Side-chain swaps in an antibody Fv modelled against the spore protein Tlp

A lysine projects from a helix of Tlp, a small, acid-soluble spore protein of Bacillota, toward the aspartates of an antibody light chain. Arginines flank it, while a neighbouring helix offers the heavy chain acidic, amide and aromatic side chains. All structures and effects described here come from a structural model and are plausible but untested predictions.

Target sequence: MHKPKPDDRSNNAERIENNIGHTMQNLNEARDFAKAHADELSETDKRRIEEKNQRRERAIEGMREEIKDEVHDQQHRS

Starting Fv: VH: QVQLVQSGAEVKKPGSSVKVSCKASGGSFRSHAISWVRQAPGQGLEWMGSILPLRGTTNYAQKFQGRVTITADESTSTAYMELSSLRSEDTAVYYCARSGLFAMDHWGQGTLVTVSS VL: DIQMTQSPSSVSASVGDRVTITCRASQGVAGDLNWYQQKPGKAPKLLIYAASSLQSGVPSRFSGSGSGTDFTLTISSLQPEDFATYYCQQDLIGYTFGQGTKVEIK

The two are predicted to dock like this:
């Protein structure tokens, strides 16, 4: 069964990857909504969707950097 | 004019599975994400996962990964949520919700799933 | 995982009172925060999206504010139909609901 593993701290990278996946899905949902409804959406609403997706892109980049930093920190332990 | 109509209440035994349907009408189906959100008695709202019918892609909350399967049938404008290995803690009302511009702007009426022996 | 924490858990209020509910995110969500109302036995209803945008058909006594990690829903003059439970929800990174705030008759 897929019960939570509250004492498994080795899966921090898995949590970050999972959040990247959620954010990618949100981005695609909004992009495809905007494409499908372009004739119905105001310029303001199109801009708000695009700006929110830019925030998602930055969040993904930040999470990817966080994973890299964790790997480098573990590798450079003295 | 958009409506989401869910299947009826279910009573299930521990260890079994349940599949709840959510039929959309009154608008486009494939271009809106459909989420499943549950609420245990006296508790808050808990997002379980979503599907974008256009792409067929799903997104699951980590808590439900491996137990939940969300699907969509464009020909009937119906989304489905199947939850397996049921236990008493899964007793809840299960909602489907459609995302509009920025938020879940339309909700189904809810489906009570009771898990008891 | 972004955690959403609402305060208070419940509030007792009278018709005409000003009610303020807060929602705090465990990390910044910019303005990507929604508010829902739920009455007993009913599905949630969208009130506010994108922190401060009022959903069509929602009375103007409801307002939302905030950005980053701290958000507020305000009901300027409570009406009998406003006794319900209110949920915040972030939708920048997946979807996370707050635990809810119940507004009850005093």
């Amino acid at each position: 069964m897929h019960k939570p593993k509250p004492d498994d701290r080795s899966n921090n990278a898995e949590r970050i990857e999972n959040n990247i996946g959620h954010t990618m899905q949100n981005l695609n949902e909004a992009r495809d909504f905007a494409k499908a409804h372009a004739d119905e959406l105001s310029e303001t609403d199109k801009r708000r969707i695009e700006e929110k997706n830019q925030r998602r892109e930055r969040a993904i980049e930040g999470m990817r950097e966080e994973i890299k930093d964790e790997v480098h920190d573990q590798q450079h332990r003295s | 004019q958009v409506q989401l109509v869910q299947s009826g209440a279910e009573v299930k035994k521990p260890g079994s599975s349940v599949k709840v349907s959510c039929k959309a009408s009154g608008g486009s189906f494939r271009s809106h994400a459909i989420s499943w959100v549950r609420q245990a008695p006296g508790q808050g709202l808990e997002w379980m996962g979503s599907i974008l019918p256009l792409r067929g892609t799903t997104n699951y909350a980590q808590k439900f990964q491996g137990r939940v399967t969300i699907t969509a049938d464009e020909s009937t404008s119906t989304a489905y949520m199947e939850l397996s290995s049921l236990r008493s803690e899964d007793t809840a009302v299960y909602y489907c919700a459609r995302s509009g511009l920025f938020a879940m702007d339309h909700w189904g009426q809810g489906t009570l799933v009771t898990v008891s022996s | 995982d972004i955690q959403m924490t609402q305060s208070p858990s419940s509030v007792s209020a009278s018709v005409g009172d000003r009610v303020t509910i807060t929602c705090r995110a465990s990390q910044g969500v910019a303005g990507d925060l929604n508010w829902y109302q739920q009455k007993p036995g009913k599905a949630p209803k969208l009130l506010i999206y994108a922190a401060s945008s009022l959903q069509s058909g929602v009375p103007s006594r409801f307002s939302g504010s905030g950005s980053g990690t701290d958000f507020t829903l305000t009901i300027s003059s409570l009406q009998p139909e406003d006794f319900a439970t209110y949920y915040c929800q972030q939708d920048l990174i997946g979807y996370t609901f707050g635990q809810g705030t119940k507004v009850e008759i005093k």

Antibody residues carry the prefix H: or L: for the heavy or light chain and are numbered sequentially along each; target residues have no prefix. Each mutant is compared with the parent, the best design up to that point.

The first mutant swaps F to D at position H:102 in CDR-H3, where the ring rests against R48, I49 and K52. The predicted verdict is reduced binding. The Fv shifts to a different pose, with the aspartate forming a salt bridge to R55. That charge pair apparently cannot replace a ring lying on the nonpolar parts of these side chains.

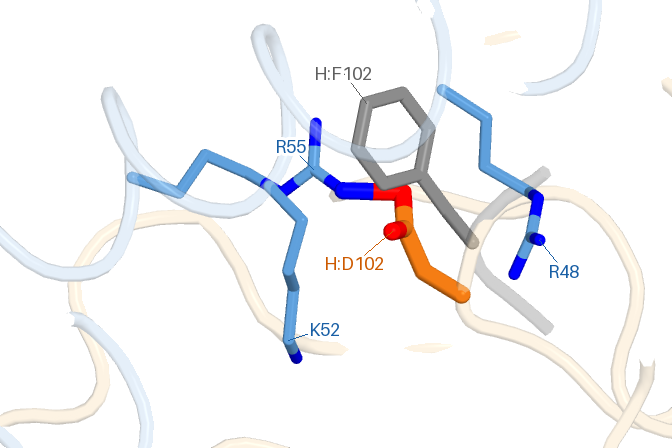
F to D at H:102 near R48, K52 and R55, with the old binder laid onto the new pose; the old side chain is gray, the new one orange and the target blue. Throughout, dashed lines are the polar contacts of just the one model drawn; the text goes by what most predictions agree on, which may be fewer bonds.

F to Y at position H:102 adds a hydroxyl to the same ring. The modelled interaction keeps about the strength of the parent, which is retained. The tyrosine hydrogen-bonds to D45, perhaps offsetting a less snug fit against R48, I49 and K52.

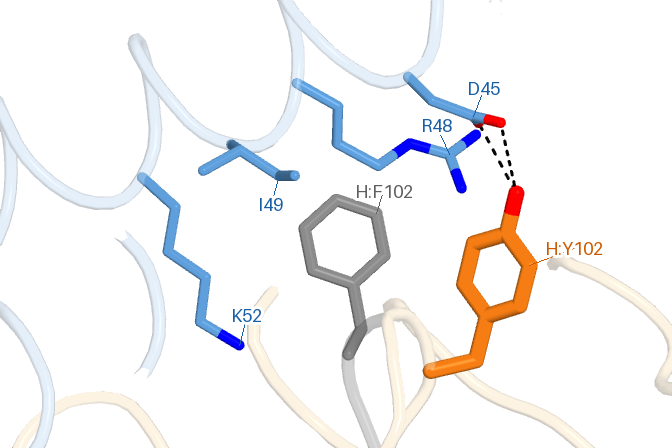
F to Y at H:102, with D45, R48, I49 and K52.

D to W at position L:32 in CDR-L1 replaces an aspartate that lies against K52 and forms salt bridges with K52 and R55. Interaction with the target is predicted to be strongly disfavoured. Tryptophan still touches K52, but probably brings too much bulk while leaving the basic pair without this counter-charge.

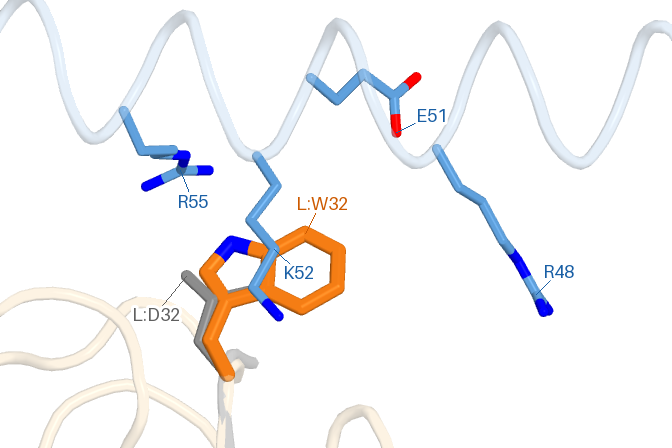
D to W at L:32, with R48, E51, K52 and R55.

R to Q at position H:55 in CDR-H2 removes an arginine that contacts N28 and forms a salt bridge with D32. The computed verdict is essentially unchanged binding, and the arginine stays. Glutamine hydrogen-bonds to D32, suggesting that a neutral donor serves about as well as a charge.

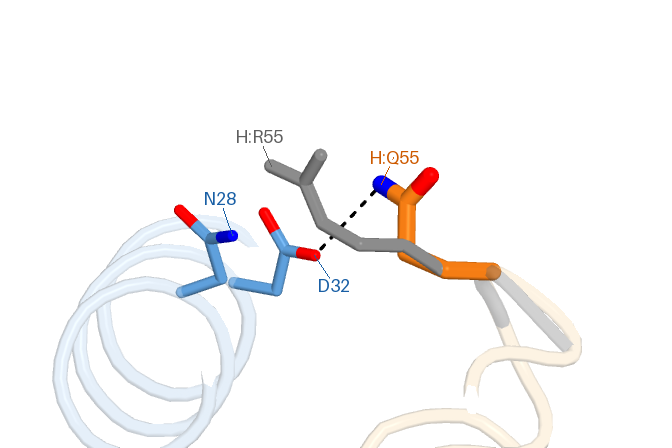
R to Q at H:55, with N28 and D32.

G to M at position H:100 puts a long side chain where CDR-H3 only grazes F33. The modelled interaction loses strength against the parent. Methionine settles against F33, but H:T57 loses its backbone hydrogen bond to Q25. The added bulk may disturb how the heavy chain sits on the helix.

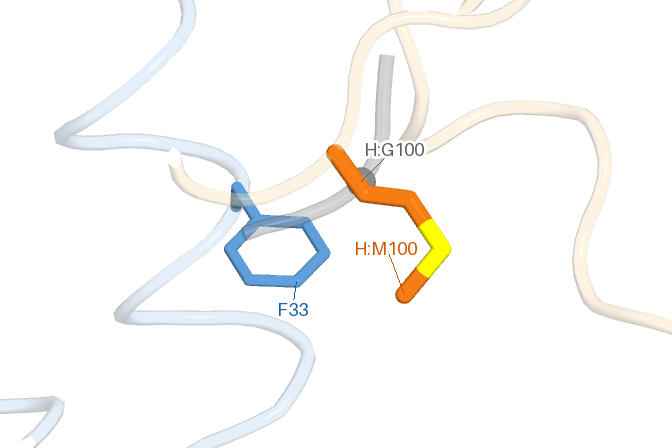
G to M at H:100, with F33.

S to T at position L:53 in CDR-L2 alters a hydrogen-bond partner of R48. Predicted binding is largely unaffected, and the swap is not kept. Threonine makes the same bond, and its extra methyl group seems to add little.

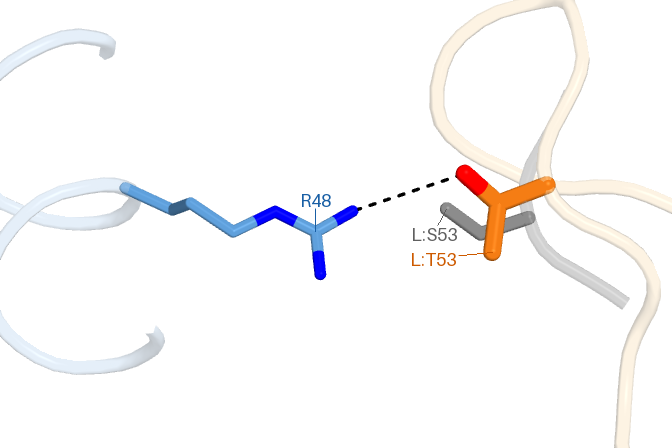
S to T at L:53, with R48.

L to M at position H:54 in CDR-H2 changes a leucine that leans on D32. The predicted verdict is improved binding, and this mutant becomes the parent. Methionine leans on the same residue, so the contacts do not explain the gain; its flexible, unbranched chain may simply fit better.

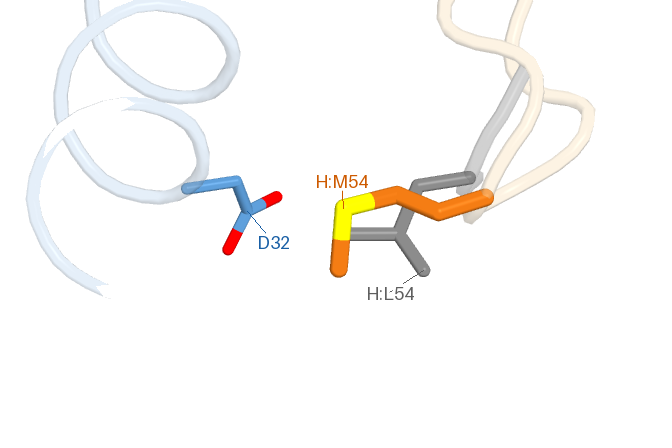
L to M at H:54, with D32.

N to L at position H:59 in CDR-H2 replaces an amide that hydrogen-bonds to H22 and nestles against H22 and Q25. The computed interaction loses much strength against the parent. Leucine keeps the packing but cannot make the hydrogen bond. Elsewhere, L:I93 leaves A59 and M63, while L:Y95 gains a hydrogen bond to E29. A polar group probably matters here, as leucine is similar in size.

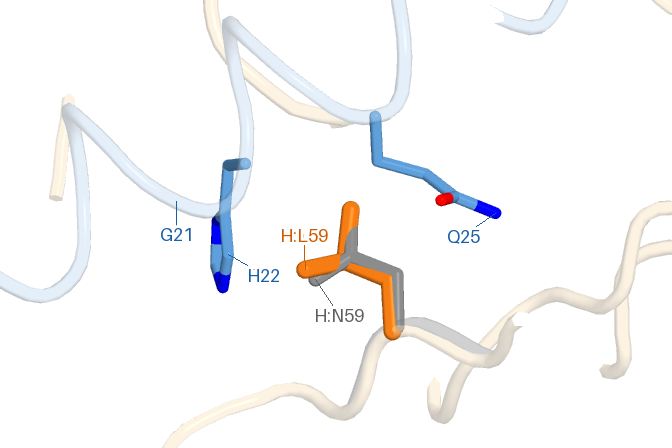
N to L at H:59, with G21, H22 and Q25.

D to E at position L:32 lengthens the acidic partner of K52 and R55 by a methylene. Modelled binding is strongly disfavoured. The salt bridges survive, and hydrogen bonds appear from the L:D91 backbone to N26 and from L:Y95 to E29, although L:I93 loses M63. These contacts hardly explain so large a drop. The longer side chain may force the light chain to shift, in which case length matters as well as charge.

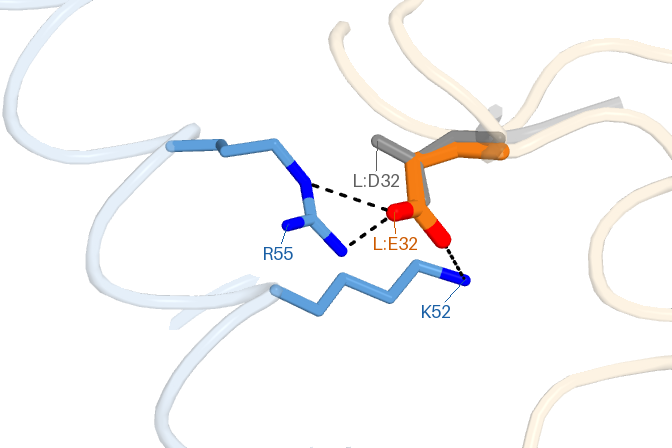
D to E at L:32, with K52 and R55.

I to V at position L:93 in CDR-L3 shortens a residue that contacts N19, A59 and M63 in the parent. The computed verdict is reduced binding. Valine retains only N19 and probably fills too little of the space between the helices.

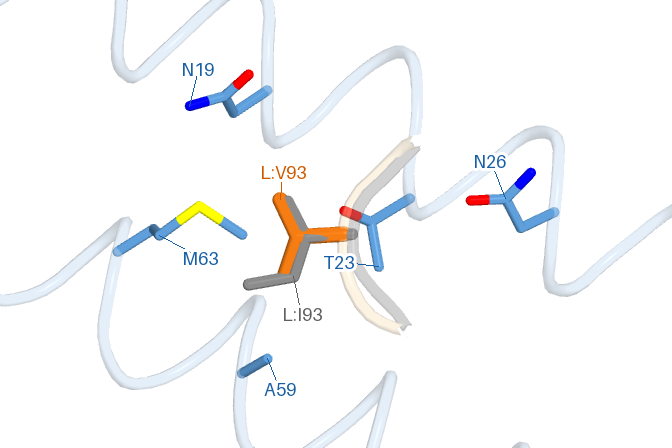
I to V at L:93, with N19, T23, N26, A59 and M63.

G to S at position H:100 adds a small polar side chain to the glycine that skims F33. The predicted interaction is weaker than the parent's. Serine, like methionine, makes fuller contact with F33. Since both fare worse, the loop may need glycine's compactness or backbone freedom.

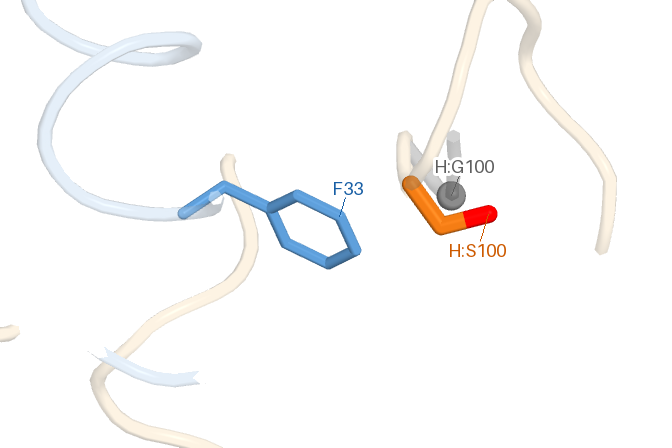
G to S at H:100, with F33.

S to Y at position H:99 enlarges a CDR-H3 residue that makes no lasting contact with the target. Interaction is predicted to be favoured, and this mutant, which retains H:M54, becomes the parent. Tyrosine hydrogen-bonds to K52, its ring apparently carrying the hydroxyl across a gap that serine cannot span.

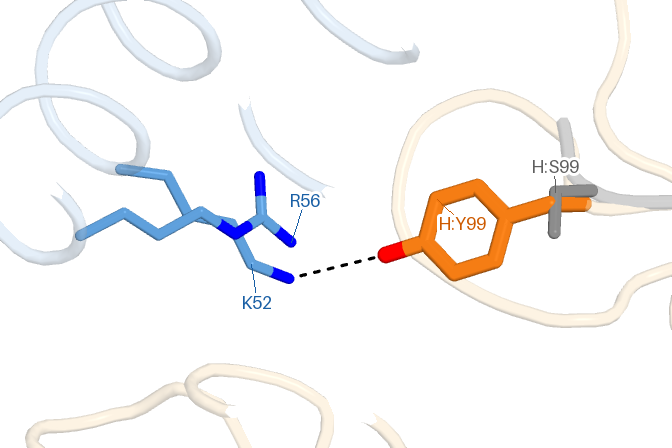
S to Y at H:99, with K52 and R56.

D to S at position L:32 trades the carboxylate that pairs with K52 and R55 for a hydroxyl. The modelled verdict is reduced binding. Serine only brushes K52, and the salt bridges are gone, though L:A30 now meets R55. Together with the larger drops for tryptophan and glutamate, this suggests a position that needs negative charge and tolerates added size poorly.

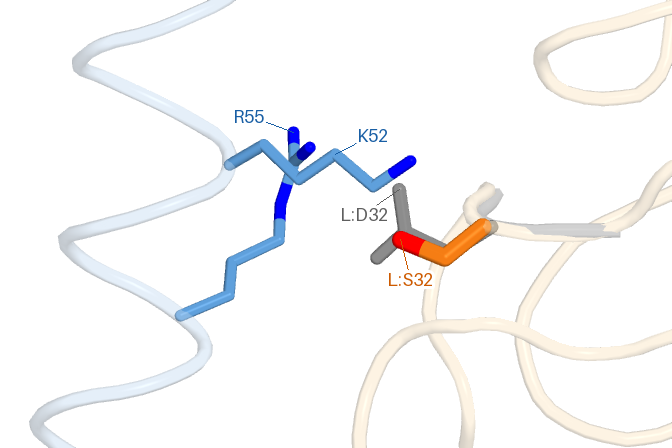
D to S at L:32, with K52 and R55.

S to T at position H:28 in CDR-H1 modifies a serine in glancing contact with H37. The computed interaction keeps roughly the strength of the parent, which stands. Threonine lies more fully against H37, but this contact is probably too peripheral to matter.

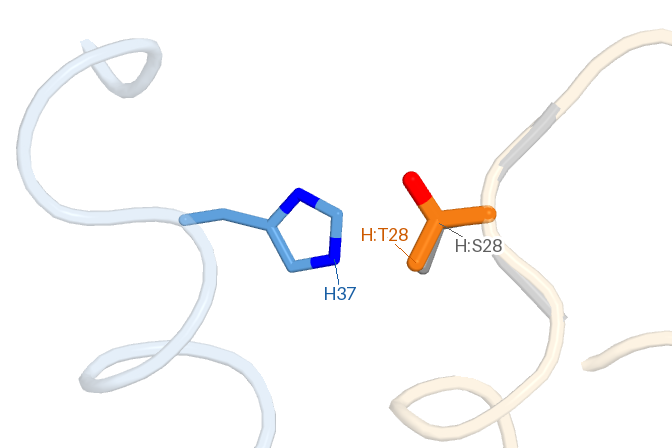
S to T at H:28, with H37.

I to L at position L:93 moves the branch of the side chain that touches N19, A59 and M63. Binding is expected to be about unaffected, and isoleucine stays. Leucine contacts T23 instead, and L:S53 loses its hydrogen bond to R48. Set beside valine, this suggests that nonpolar volume matters more here than the exact partners.

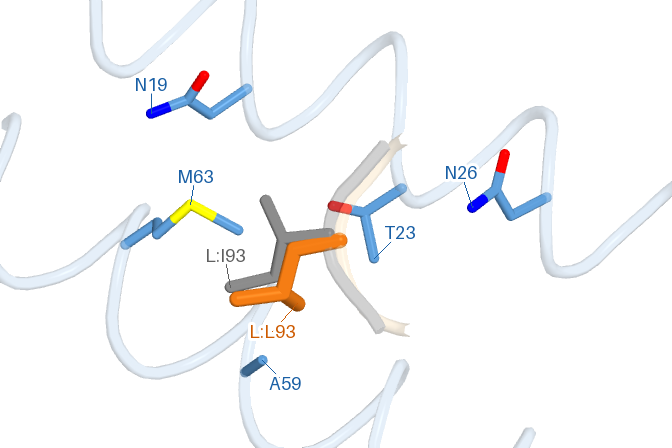
I to L at L:93, with N19, T23, N26, A59 and M63.

A to Q at position L:50 in CDR-L2 extends a residue that scarcely reaches R48. The predicted verdict is little change in binding, so the parent stands. Glutamine hydrogen-bonds to R48, but L:D91 and L:L92 lose their backbone hydrogen bonds to R56. The gain and losses may cancel.

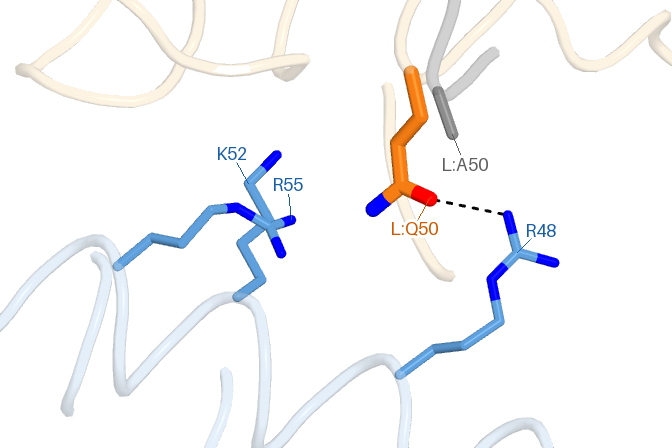
A to Q at L:50, with R48, K52 and R55.

Y to Q at position L:49 removes a framework ring that lightly touches R48. The modelled interaction stays about as strong as the parent's, and the swap is set aside. Glutamine finds no stable partner on the target, implying that the ring contributes little to the interface.

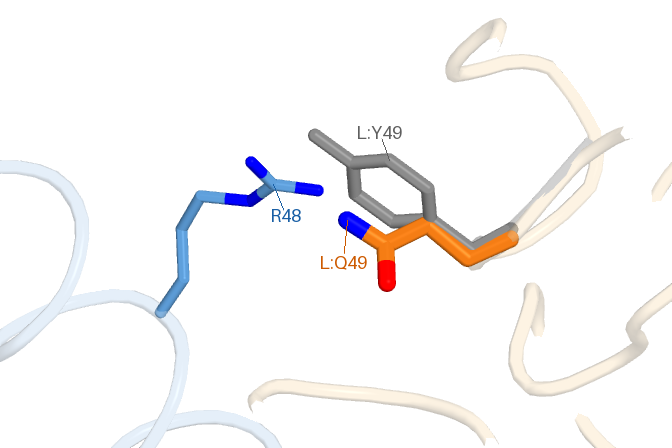
Y to Q at L:49, with R48.

S to T at position L:53 revisits the hydrogen-bond partner of R48, now alongside H:M54 and H:Y99. Predicted binding is again essentially unaffected, and serine stays. Threonine preserves the bond, so either small hydroxyl side chain appears adequate.

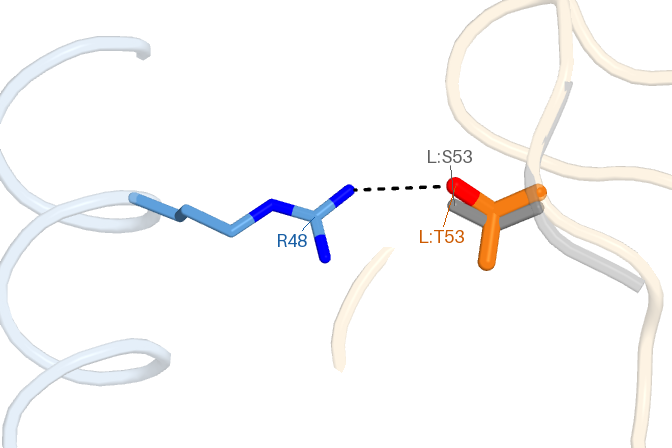
S to T at L:53 in the later parent, with R48.

The best design overall carries L to M at position H:54 and S to Y at position H:99. It is predicted to bind better than the starting Fv, and its interface is modelled with confidence.

Final Fv: VH: QVQLVQSGAEVKKPGSSVKVSCKASGGSFRSHAISWVRQAPGQGLEWMGSILPMRGTTNYAQKFQGRVTITADESTSTAYMELSSLRSEDTAVYYCARYGLFAMDHWGQGTLVTVSS VL: DIQMTQSPSSVSASVGDRVTITCRASQGVAGDLNWYQQKPGKAPKLLIYAASSLQSGVPSRFSGSGSGTDFTLTISSLQPEDFATYYCQQDLIGYTFGQGTKVEIK

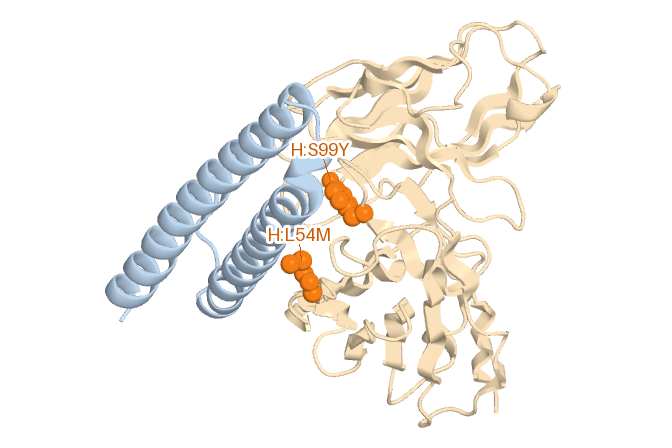
The whole final complex, with the target pale blue, the binder pale orange and the side chains changed at H:54 and H:99 as orange spheres.

Against Tlp, the predictions favour short acidic and hydrogen-bonding groups around the basic patch: aspartate at L:32 for K52 and R55, and tyrosine at H:99 reaching K52. The L:D91 salt bridge to K52 and the CDR-L3 backbone bonds to R56 and N26 support this region in the model, though their importance is not tested directly. Nearby, the predictions favour an aromatic ring at H:102 by R48 and I49, and isoleucine or leucine at L:93 between the helices. Along the other helix they favour asparagine at H:59 for H22, methionine at H:54 and a hydrogen-bond donor at H:55 for D32, and glycine at H:100 beside F33.

The swaps predicted to cost most are tryptophan or glutamate at L:32 and leucine at H:59. Serine at L:32, aspartate at H:102, valine at L:93, and methionine or serine at H:100 are also disfavoured. The swaps tried at H:28, L:49, L:50 and L:53 make little computed difference, and an added contact offers no predicted advantage when it unsettles existing ones.